# Reading a nanobody interface on an amidase, variant by variant

The target is an N-acetylmuramoyl-L-alanine amidase, a type of enzyme that cleaves bacterial peptidoglycan. Its binding site consists mostly of loops, with a helical stretch rich in aromatic and basic side chains.

Target sequence: MKLKKSKRTIKYIVVHCTATPEGREHTAQDIDRWHKQRGFKEIGYNYVVKLDGTIELGRDVDKIPAHVEGYNANSIGITYVGGVDKDKFRAKDTRTEAQKKSLMVLLKELRKLYPTAQILGHRDFKGVNKACPSFDAKEEYKNI

Starting nanobody: EVQLVESGGGLVQAGGSLRLSCVASGITYGLGAIAWYRQPPGNERDWVATILYDITYYADSVKGRFTVSRDNAKNTLYLQMNSLEPEDTATYYCWDYDNDIWGQGTLVTVSS

The two are predicted to dock like this:
């Protein structure tokens, strides 16, 4: 796939989950609505990976995202739909095989655009949810 | 710093109702994903209900009897509990997903 390169200096590529129950599909439009309800101007992530592996565009990469306080100006935000189990609402790696494949493809394309950016999970930042994105993204993507 | 404070617990007879509140402070934006859990005496914490933006989720054991809602202007989460049964006796906690922070809990005792 061919991605738009941001005019911003990108130091971090950060992987999130929506913290929604396993098996429930959501779209970038859904997240845009939710974030506006929370007080954002629009969806805070740049990319959304749906359950079927579809990569939807969120906030334009030239705009500063709203996903990691203190790090937004120099980062790209990616979310996948899911991240909690449906029975107890606890953190779970709910990524479908299609999502795992699409995340890998997306991150490799982003690496081509941002050769030195650090790929992290949301939980790798101080003062944030230790569970998000419900798997160890830093470790999983360390060789990208 | 984000803090959560539960209130509204107490003693109630079976068949009765209570409304619990969870007030959040120290947040920059409106509430994200917030959940209610409960811990019956001598048991593990069990999930009760979650509100995530405009979506609500309920455990099967409380579906149809409990309603979660929120007032974003007050950063407050509510749990309306109707048709209470003795097995609903527990300490009820709210939990903020974004900060992984628990409140102190509020005790609900349902007598037969």
């Amino acid at each position: 796939m061919k991605l738009k390169k941001s005019k911003r200096t990108i130091k971090y590529i950060v992987v999130h989950c929506t913290a929604t129950p396993e098996g429930r599909e959501h779209t970038a439009q859904d997240i845009d609505r939710w974030h506006k309800q929370r007080g954002f101007k629009e969806i805070g992530y740049n990319y959304v990976v749906k359950l079927d592996g579809t990569i939807e565009l969120g906030r334009d990469v030239d705009k500063i995202p709203a996903h990691v306080e203190g790090y937004n100006a120099n980062s790209i935000g990616i979310t996948y739909v899911g991240g909690v189990d449906k029975d107890k609402f606890r953190a779970k790696d709910t990524r479908t095989e299609a999502q795992k494949k699409s995340l890998m493809v997306l991150l490799k394309e982003l690496r081509k655009l941002y050769p030195t950016a650090q790929i992290l999970g949301h939980r790798d930042f101080k003062g944030v949810n230790k569970a998000c994105p419900s798997f160890d993204a830093k470790e999983e993507y360390k060789n990208i | 710093e984000v803090q959560l404070v539960e209130s509204g617990g107490g003693l109630v007879q079976a068949g009765g109702s209570l409304r619990l509140s969870c007030v959040a402070s120290g947040i920059t934006y409106g509430l994200g994903a917030i959940a209610w859990y409960r811990q019956p005496p001598g048991n593990e914490r069990d999930w009760v209900a979650t509100i995530l933006y405009d979506i609500t989720y309920y455990a099967d054991s409380v579906k149809g009897r409990f309603t979660v809602s929120r007032d974003n202007a007050k950063n407050t989460l509510y749990l309306q509990m109707n048709s209470l049964e003795p097995e609903d006796t527990a300490t009820y906690y709210c939990w903020d997903y974004d900060n992984d922070i628990w409140g102190q809990g509020t005790l609900v005792t349902v007598s037969s």

Numbering runs sequentially along each chain rather than following an antibody scheme. All structures and outcomes here come from computation, with nothing measured experimentally. Every replacement is made in the nanobody, on the best design so far, called the parent.

## 1. T28→N and N99→F

Neither T28 in CDR1 nor N99 in CDR3 touches the target consistently. Relative to the parent, the pair is predicted to give a roughly equivalent binder, so the parent stays. N28 remains uninvolved and F99 only grazes target G127, while gains and losses elsewhere apparently cancel.

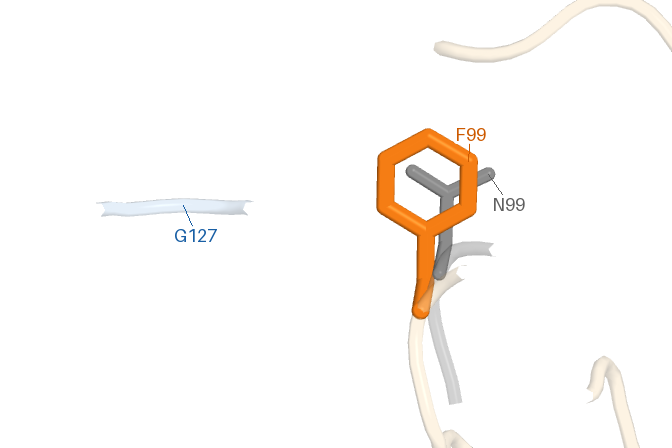
N99→F near target G127, with the old side chain gray, the new one orange and target residues blue. Dashes in these pictures mark polar contacts in a single prediction; the text counts only contacts that most of the models share.

## 2. G32→W and T50→M

G32 in CDR1 brushes target R38, and T50 in CDR2 rests against target F89. This variant is expected to bind about as tightly as the parent, which is retained. M50 still meets F89, and W32 lies against target A19 and R38. However, R38 loses its bonds to binder G30 and D98, perhaps offsetting the added packing.

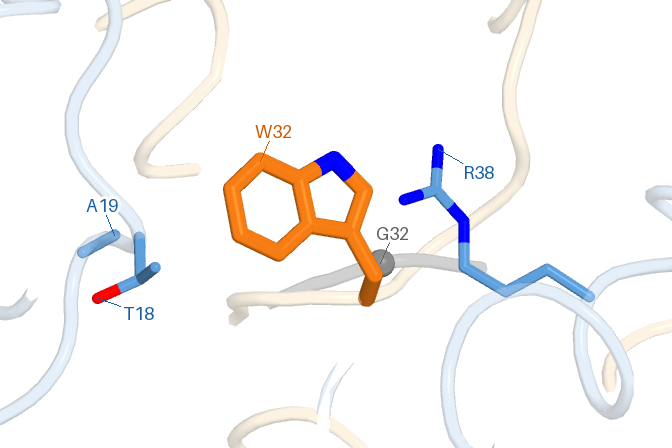
G32→W with target T18, A19 and R38.

## 3. I55→E and Y97→W

I55 in CDR2 leans on target W34, while Y97 in CDR3 contacts target A19 and V84. This variant is predicted to bind more tightly, and it becomes the parent. E55 keeps W34 and forms salt bridges with target R24 and R33. W97 extends the packing to target A91, A131 and C132 and makes a backbone hydrogen bond with target N129. Both charge pairing and a larger ring could help, though this variant cannot separate them.

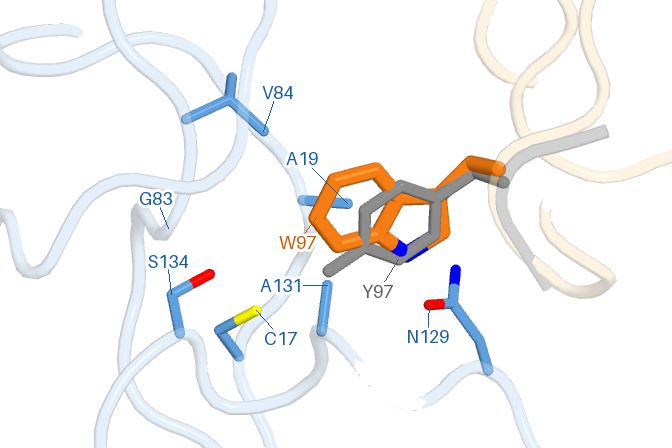
Y97→W among target C17, A19, G83, V84, N129, A131 and S134.

## 4. Y29→K and Y57→S

Y29 in CDR1 sits against target F40, and Y57 in CDR2 spans target P21, R24 and F89. The modelled result is a poorer binder than the parent, and the pair is dropped. K29 only skims target R38, while S57 hydrogen-bonds to R24 but gives up the ring's packing. Lost aromatic surface at either position could be responsible.

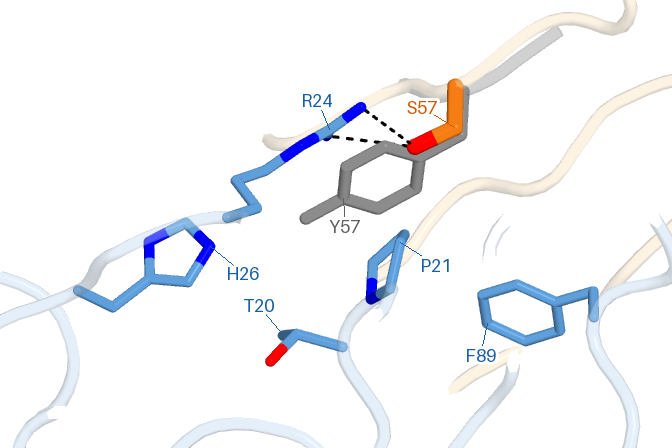
Y57→S with target T20, P21, R24, H26 and F89.

## 5. T50→N and Y53→H

T50 touches target F89, while Y53 in CDR2 lies against target W34 and R38 and hydrogen-bonds to the arginine. Weaker binding is expected from this variant, so it is set aside. N50 preserves the F89 contact, but H53 keeps only W34. Histidine may be too short to reach R38, although N50 could also contribute.

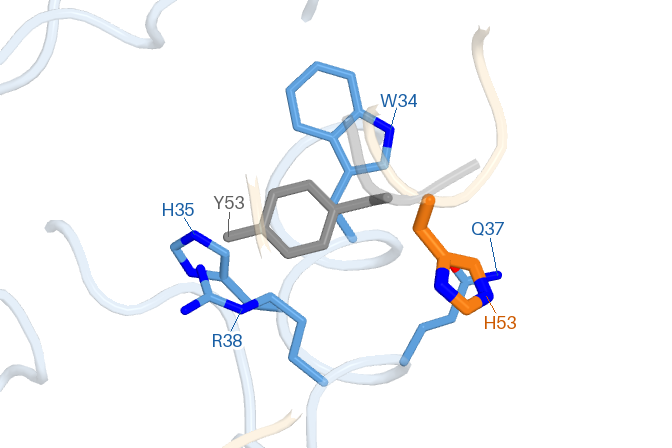
Y53→H beside target W34, H35, Q37 and R38.

## 6. W97→F

W97 nestles among target A19, V84, A91, A131 and C132. Taken alone, this replacement is predicted to loosen binding, and tryptophan stays. F97 keeps much of the packing and picks up target C17, but loses C132 and the backbone bond to target N129. Binder E55 also loses its bridge to target R33. The larger indole probably fills this largely nonpolar pocket better.

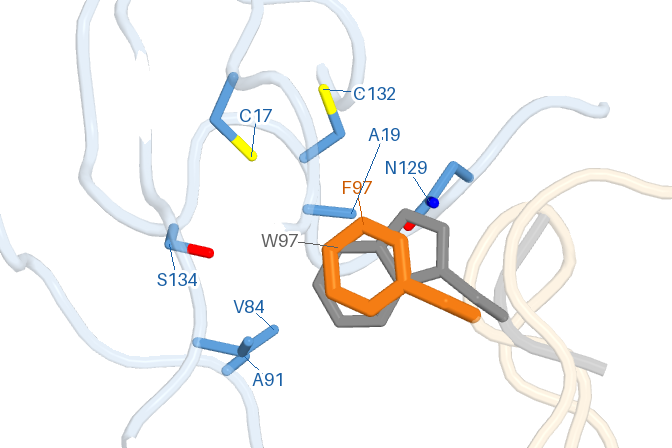
W97→F among target C17, A19, V84, A91, N129, C132 and S134.

## 7. Y53→L and Y57→L

These CDR2 tyrosines cover target W34 and R38 (Y53) and target P21, R24 and F89 (Y57). Together the leucines are predicted to make a much poorer binder, and neither is kept. L53 lets go of R38, and L57 no longer reaches F89. Hydrophobicity alone seems unable to stand in for tyrosine's reach, flat ring and hydroxyl.

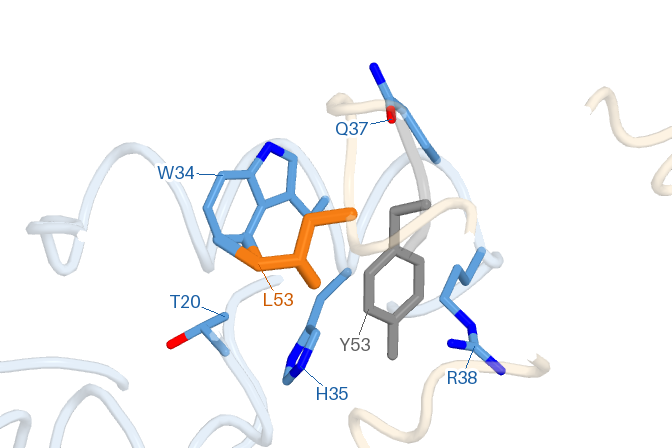
Y53→L with target T20, W34, H35, Q37 and R38.

## 8. T50→M and D54→G

T50 contacts target F89. D54 in CDR2 forms a salt bridge with target R33 and hydrogen bonds with target W34 and Q37. The expected binding is far weaker here, so the parent stands. M50 retains F89, but G54 scarcely meets Q37, and binder E55 loses R33 too. Since M50 appears without a net penalty in variant 2, the missing carboxylate is the likelier cause.

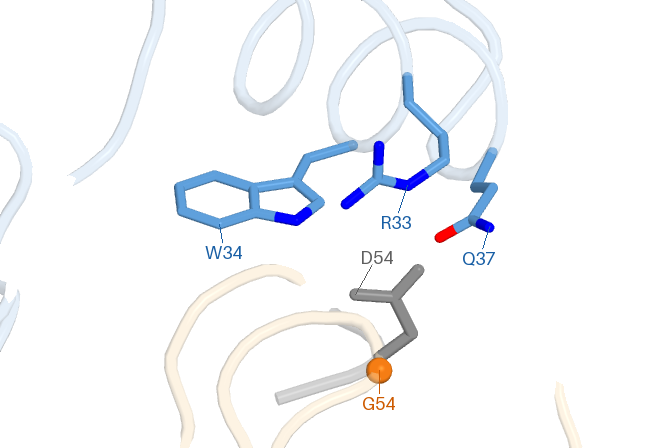
D54→G near target R33, W34 and Q37.

## 9. T50→H and D98→I

T50 again starts against target F89, while D98 in CDR3 pairs with target R38 and bonds backbone to backbone with target N129. This variant is computed to bind far less tightly and is discarded. The model cannot place it reliably, so its contacts offer no explanation. Crowding at position 50 and the lost charge at 98 are both possibilities.

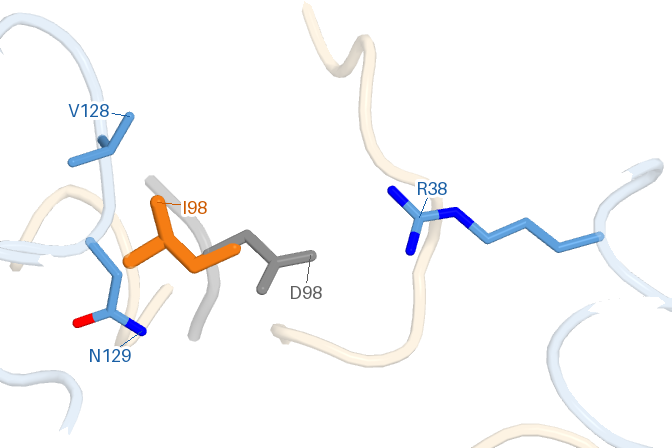
D98→I with target R38, V128 and N129.

## 10. T50→S and D100→A

T50 packs against target F89, and D100 in CDR3 lightly touches target N129. The prediction is a poorer binder than the parent, so neither replacement carries forward. S50 and A100 make essentially the same contacts as before, leaving the decline unexplained.

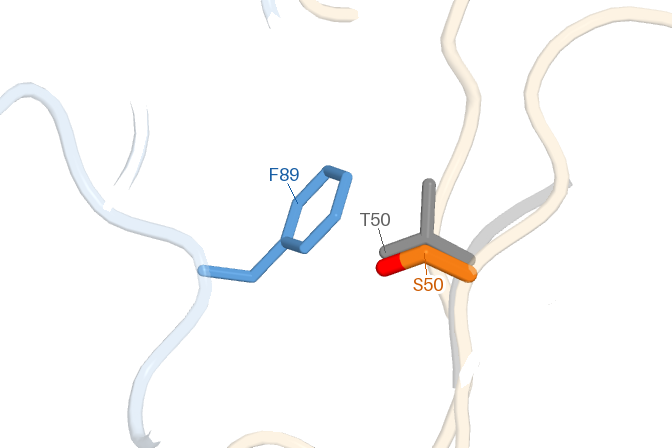
T50→S next to target F89.

## 11. W95→L

W95 in CDR3 makes only glancing contact with target F89. Compared with the parent, the leucine variant is expected to bind more weakly, and it is not adopted. L95 has no persistent target contact, and binder G30, L52 and D54 each lose an interaction, despite gains elsewhere. The tryptophan may matter chiefly by supporting the surrounding loops.

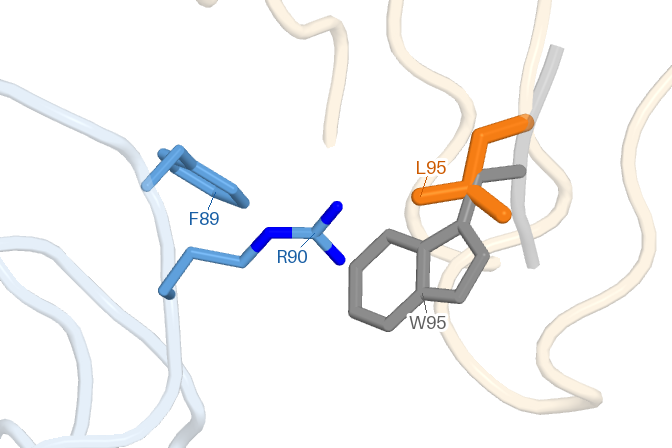
W95→L near target F89 and R90.

## 12. G30→F and Y57→R

The backbone of G30 in CDR1 hydrogen-bonds to target R38, and Y57 covers target P21, R24 and F89. This variant is predicted to bind much more weakly, leaving the parent in place. No dependable arrangement of the complex emerges. An arginine facing R24 could be repelled, or F30 could crowd its loop, but both ideas are conjecture.

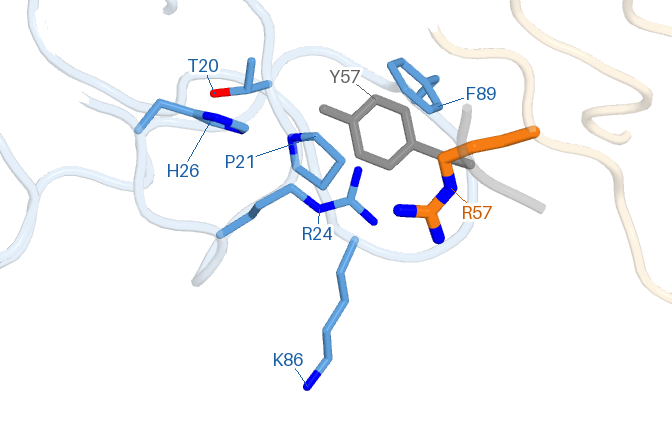
Y57→R with target T20, P21, R24, H26, K86 and F89.

## 13. D54→Y and N99→Q

D54 engages target R33, W34 and Q37, whereas N99 just brushes target N129. The pair is computed to make a poorer binder and is dropped. Y54 lies against R33 and hydrogen-bonds to Q37, but both binder 54 and E55 lose their salt bridges to R33. Q99 remains marginal, near target G127. Packing on the arginine probably cannot replace pairing with its charge.

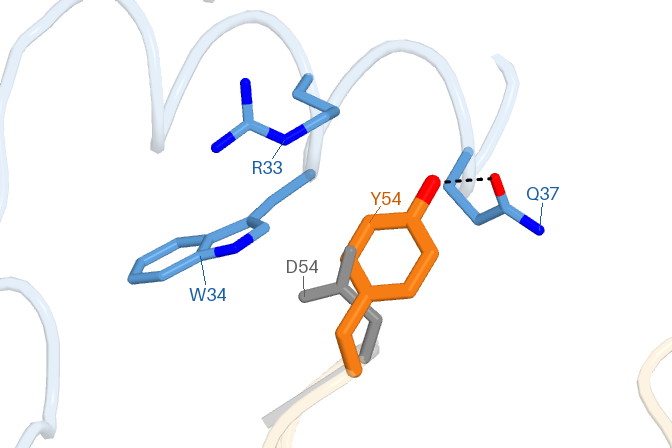
D54→Y beside target R33, W34 and Q37.

## 14. Y53→S and D98→G

Both original side chains hold target R38, Y53 through packing and a hydrogen bond, D98 through a salt bridge. This variant is expected to bind more weakly, so the parent remains. S53 still touches target W34 and G98 keeps the backbone bond to target N129. Neither engages R38, which likely explains the decline.

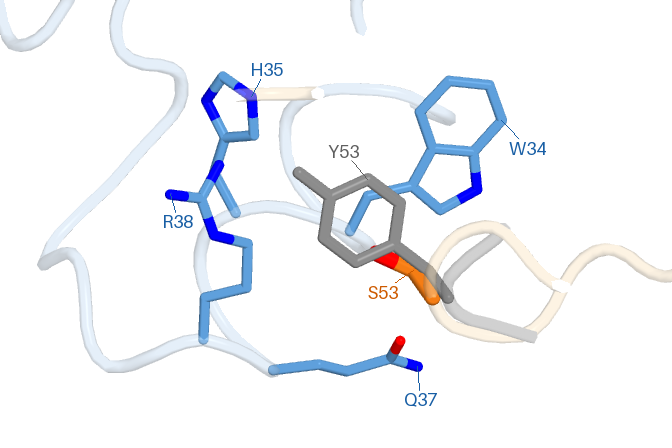
Y53→S with target W34, H35, Q37 and R38.

## 15. W97→H

W97 occupies the pocket around target A19, V84 and C132. On its own, histidine here is predicted to weaken binding, and it is not kept. H97 barely reaches A19 and loses the remaining packing. As with phenylalanine, a smaller ring seems to underfill the space, and this one is also more polar.

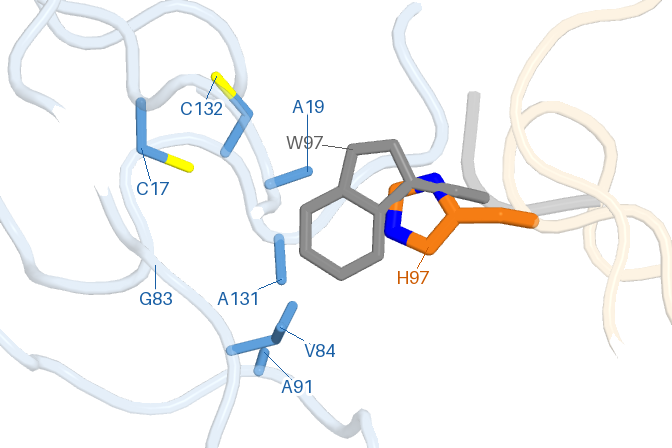
W97→H among target C17, A19, G83, V84, A91, A131 and C132.

## 16. L52→H

L52 in CDR2 rests on target W34. Relative to the parent, histidine is predicted to make a better binder, and this variant takes over. H52 keeps W34, packs against target A19 and T20, and hydrogen-bonds to the backbone of target T18 and A19. Its ring nitrogens probably satisfy backbone groups that leucine's side chain cannot, and with only one replacement the credit is clear.

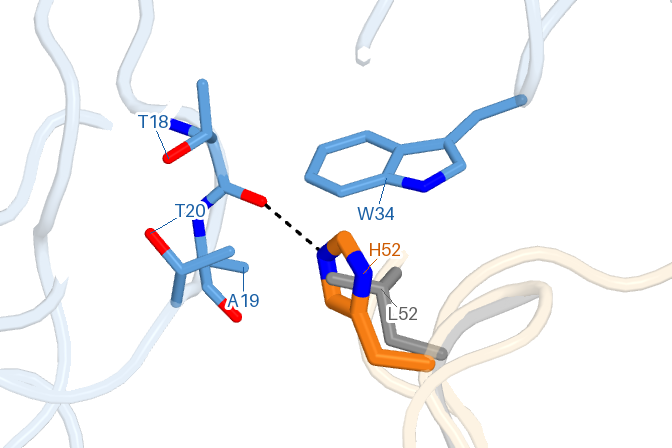
L52→H with target T18, A19, T20 and W34.

## 17. D54→V and N99→D

D54 still links target R33, W34 and Q37, while N99 grazes target G127. The expected binding is much weaker than the parent's, so the pair is discarded. V54 makes only faint contact with W34 and Q37, and D99 hardly touches target N129. The lost polar network at 54 is the likely cause, consistent with the glycine and tyrosine variants.

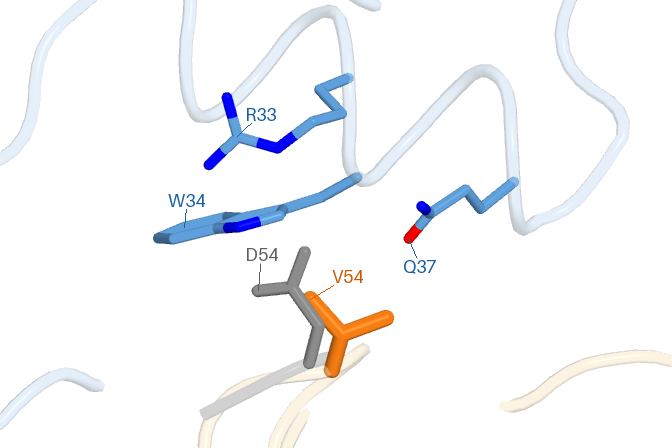
D54→V near target R33, W34 and Q37.

## 18. Y29→R and G30→P

Y29 lies against target R38 and F40, and G30 bonds to R38 through its backbone. This variant is predicted to bind more tightly, and it becomes the parent. R29 keeps F40 and hydrogen-bonds to the backbone of target R38 and G39, which K29 does not do in variant 4. P30 retains a backbone bond, adds packing on R38 and may stiffen CDR1. Either replacement, or both, could supply the gain.

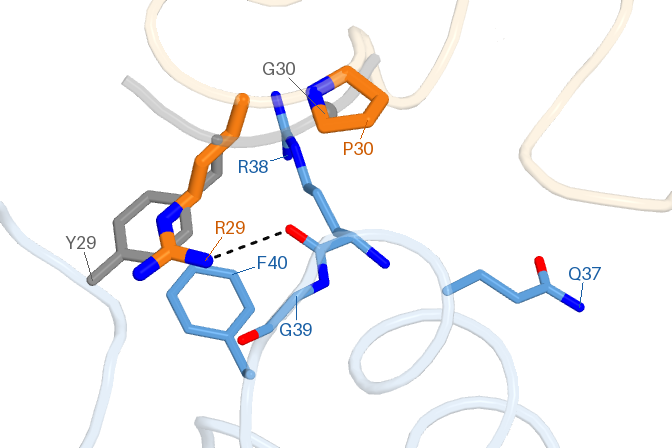
Y29→R and G30→P with target Q37, R38, G39 and F40.

## What this target wants from a binder

The best design carries Y29→R, G30→P, L52→H, I55→E and Y97→W. It has a confidently modelled interface and is predicted to bind far better than the starting nanobody.

Final nanobody: EVQLVESGGGLVQAGGSLRLSCVASGITRPLGAIAWYRQPPGNERDWVATIHYDETYYADSVKGRFTVSRDNAKNTLYLQMNSLEPEDTATYYCWDWDNDIWGQGTLVTVSS

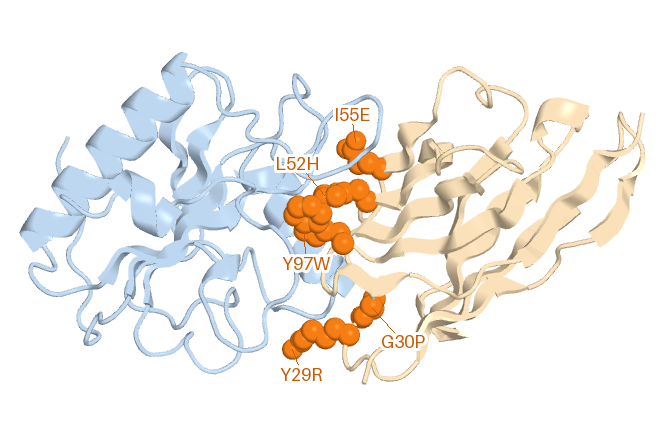
The final complex, with the target pale blue, the binder pale orange and side chains that differ from the start as orange spheres.

The predictions favor acidic side chains facing the target's basic ones: binder D54 and E55 at target R33, and binder D98 at target R38 and K130. They also favor large aromatics, with binder W97 in the pocket around target A19 and V84, Y53 against target W34 and R38, and Y57 across target P21, R24 and F89. Binder W95 appears worth keeping despite its modest contact.

Where target backbone is accessible, hydrogen-bonding side chains look useful, as with binder H52 at target T18 and A19, and binder R29, paired with P30, at target R38 and G39. Framework Y37 and W47, never varied, hold the target loop around K88 and F89, and no variant improves on binder T50 beside them.

The predictions argue against smaller rings at binder 97, removing the charge at 54 or 98, and replacing the tyrosines at 53 or 57. The evidence is most direct for 97, since the other positions change only in pairs.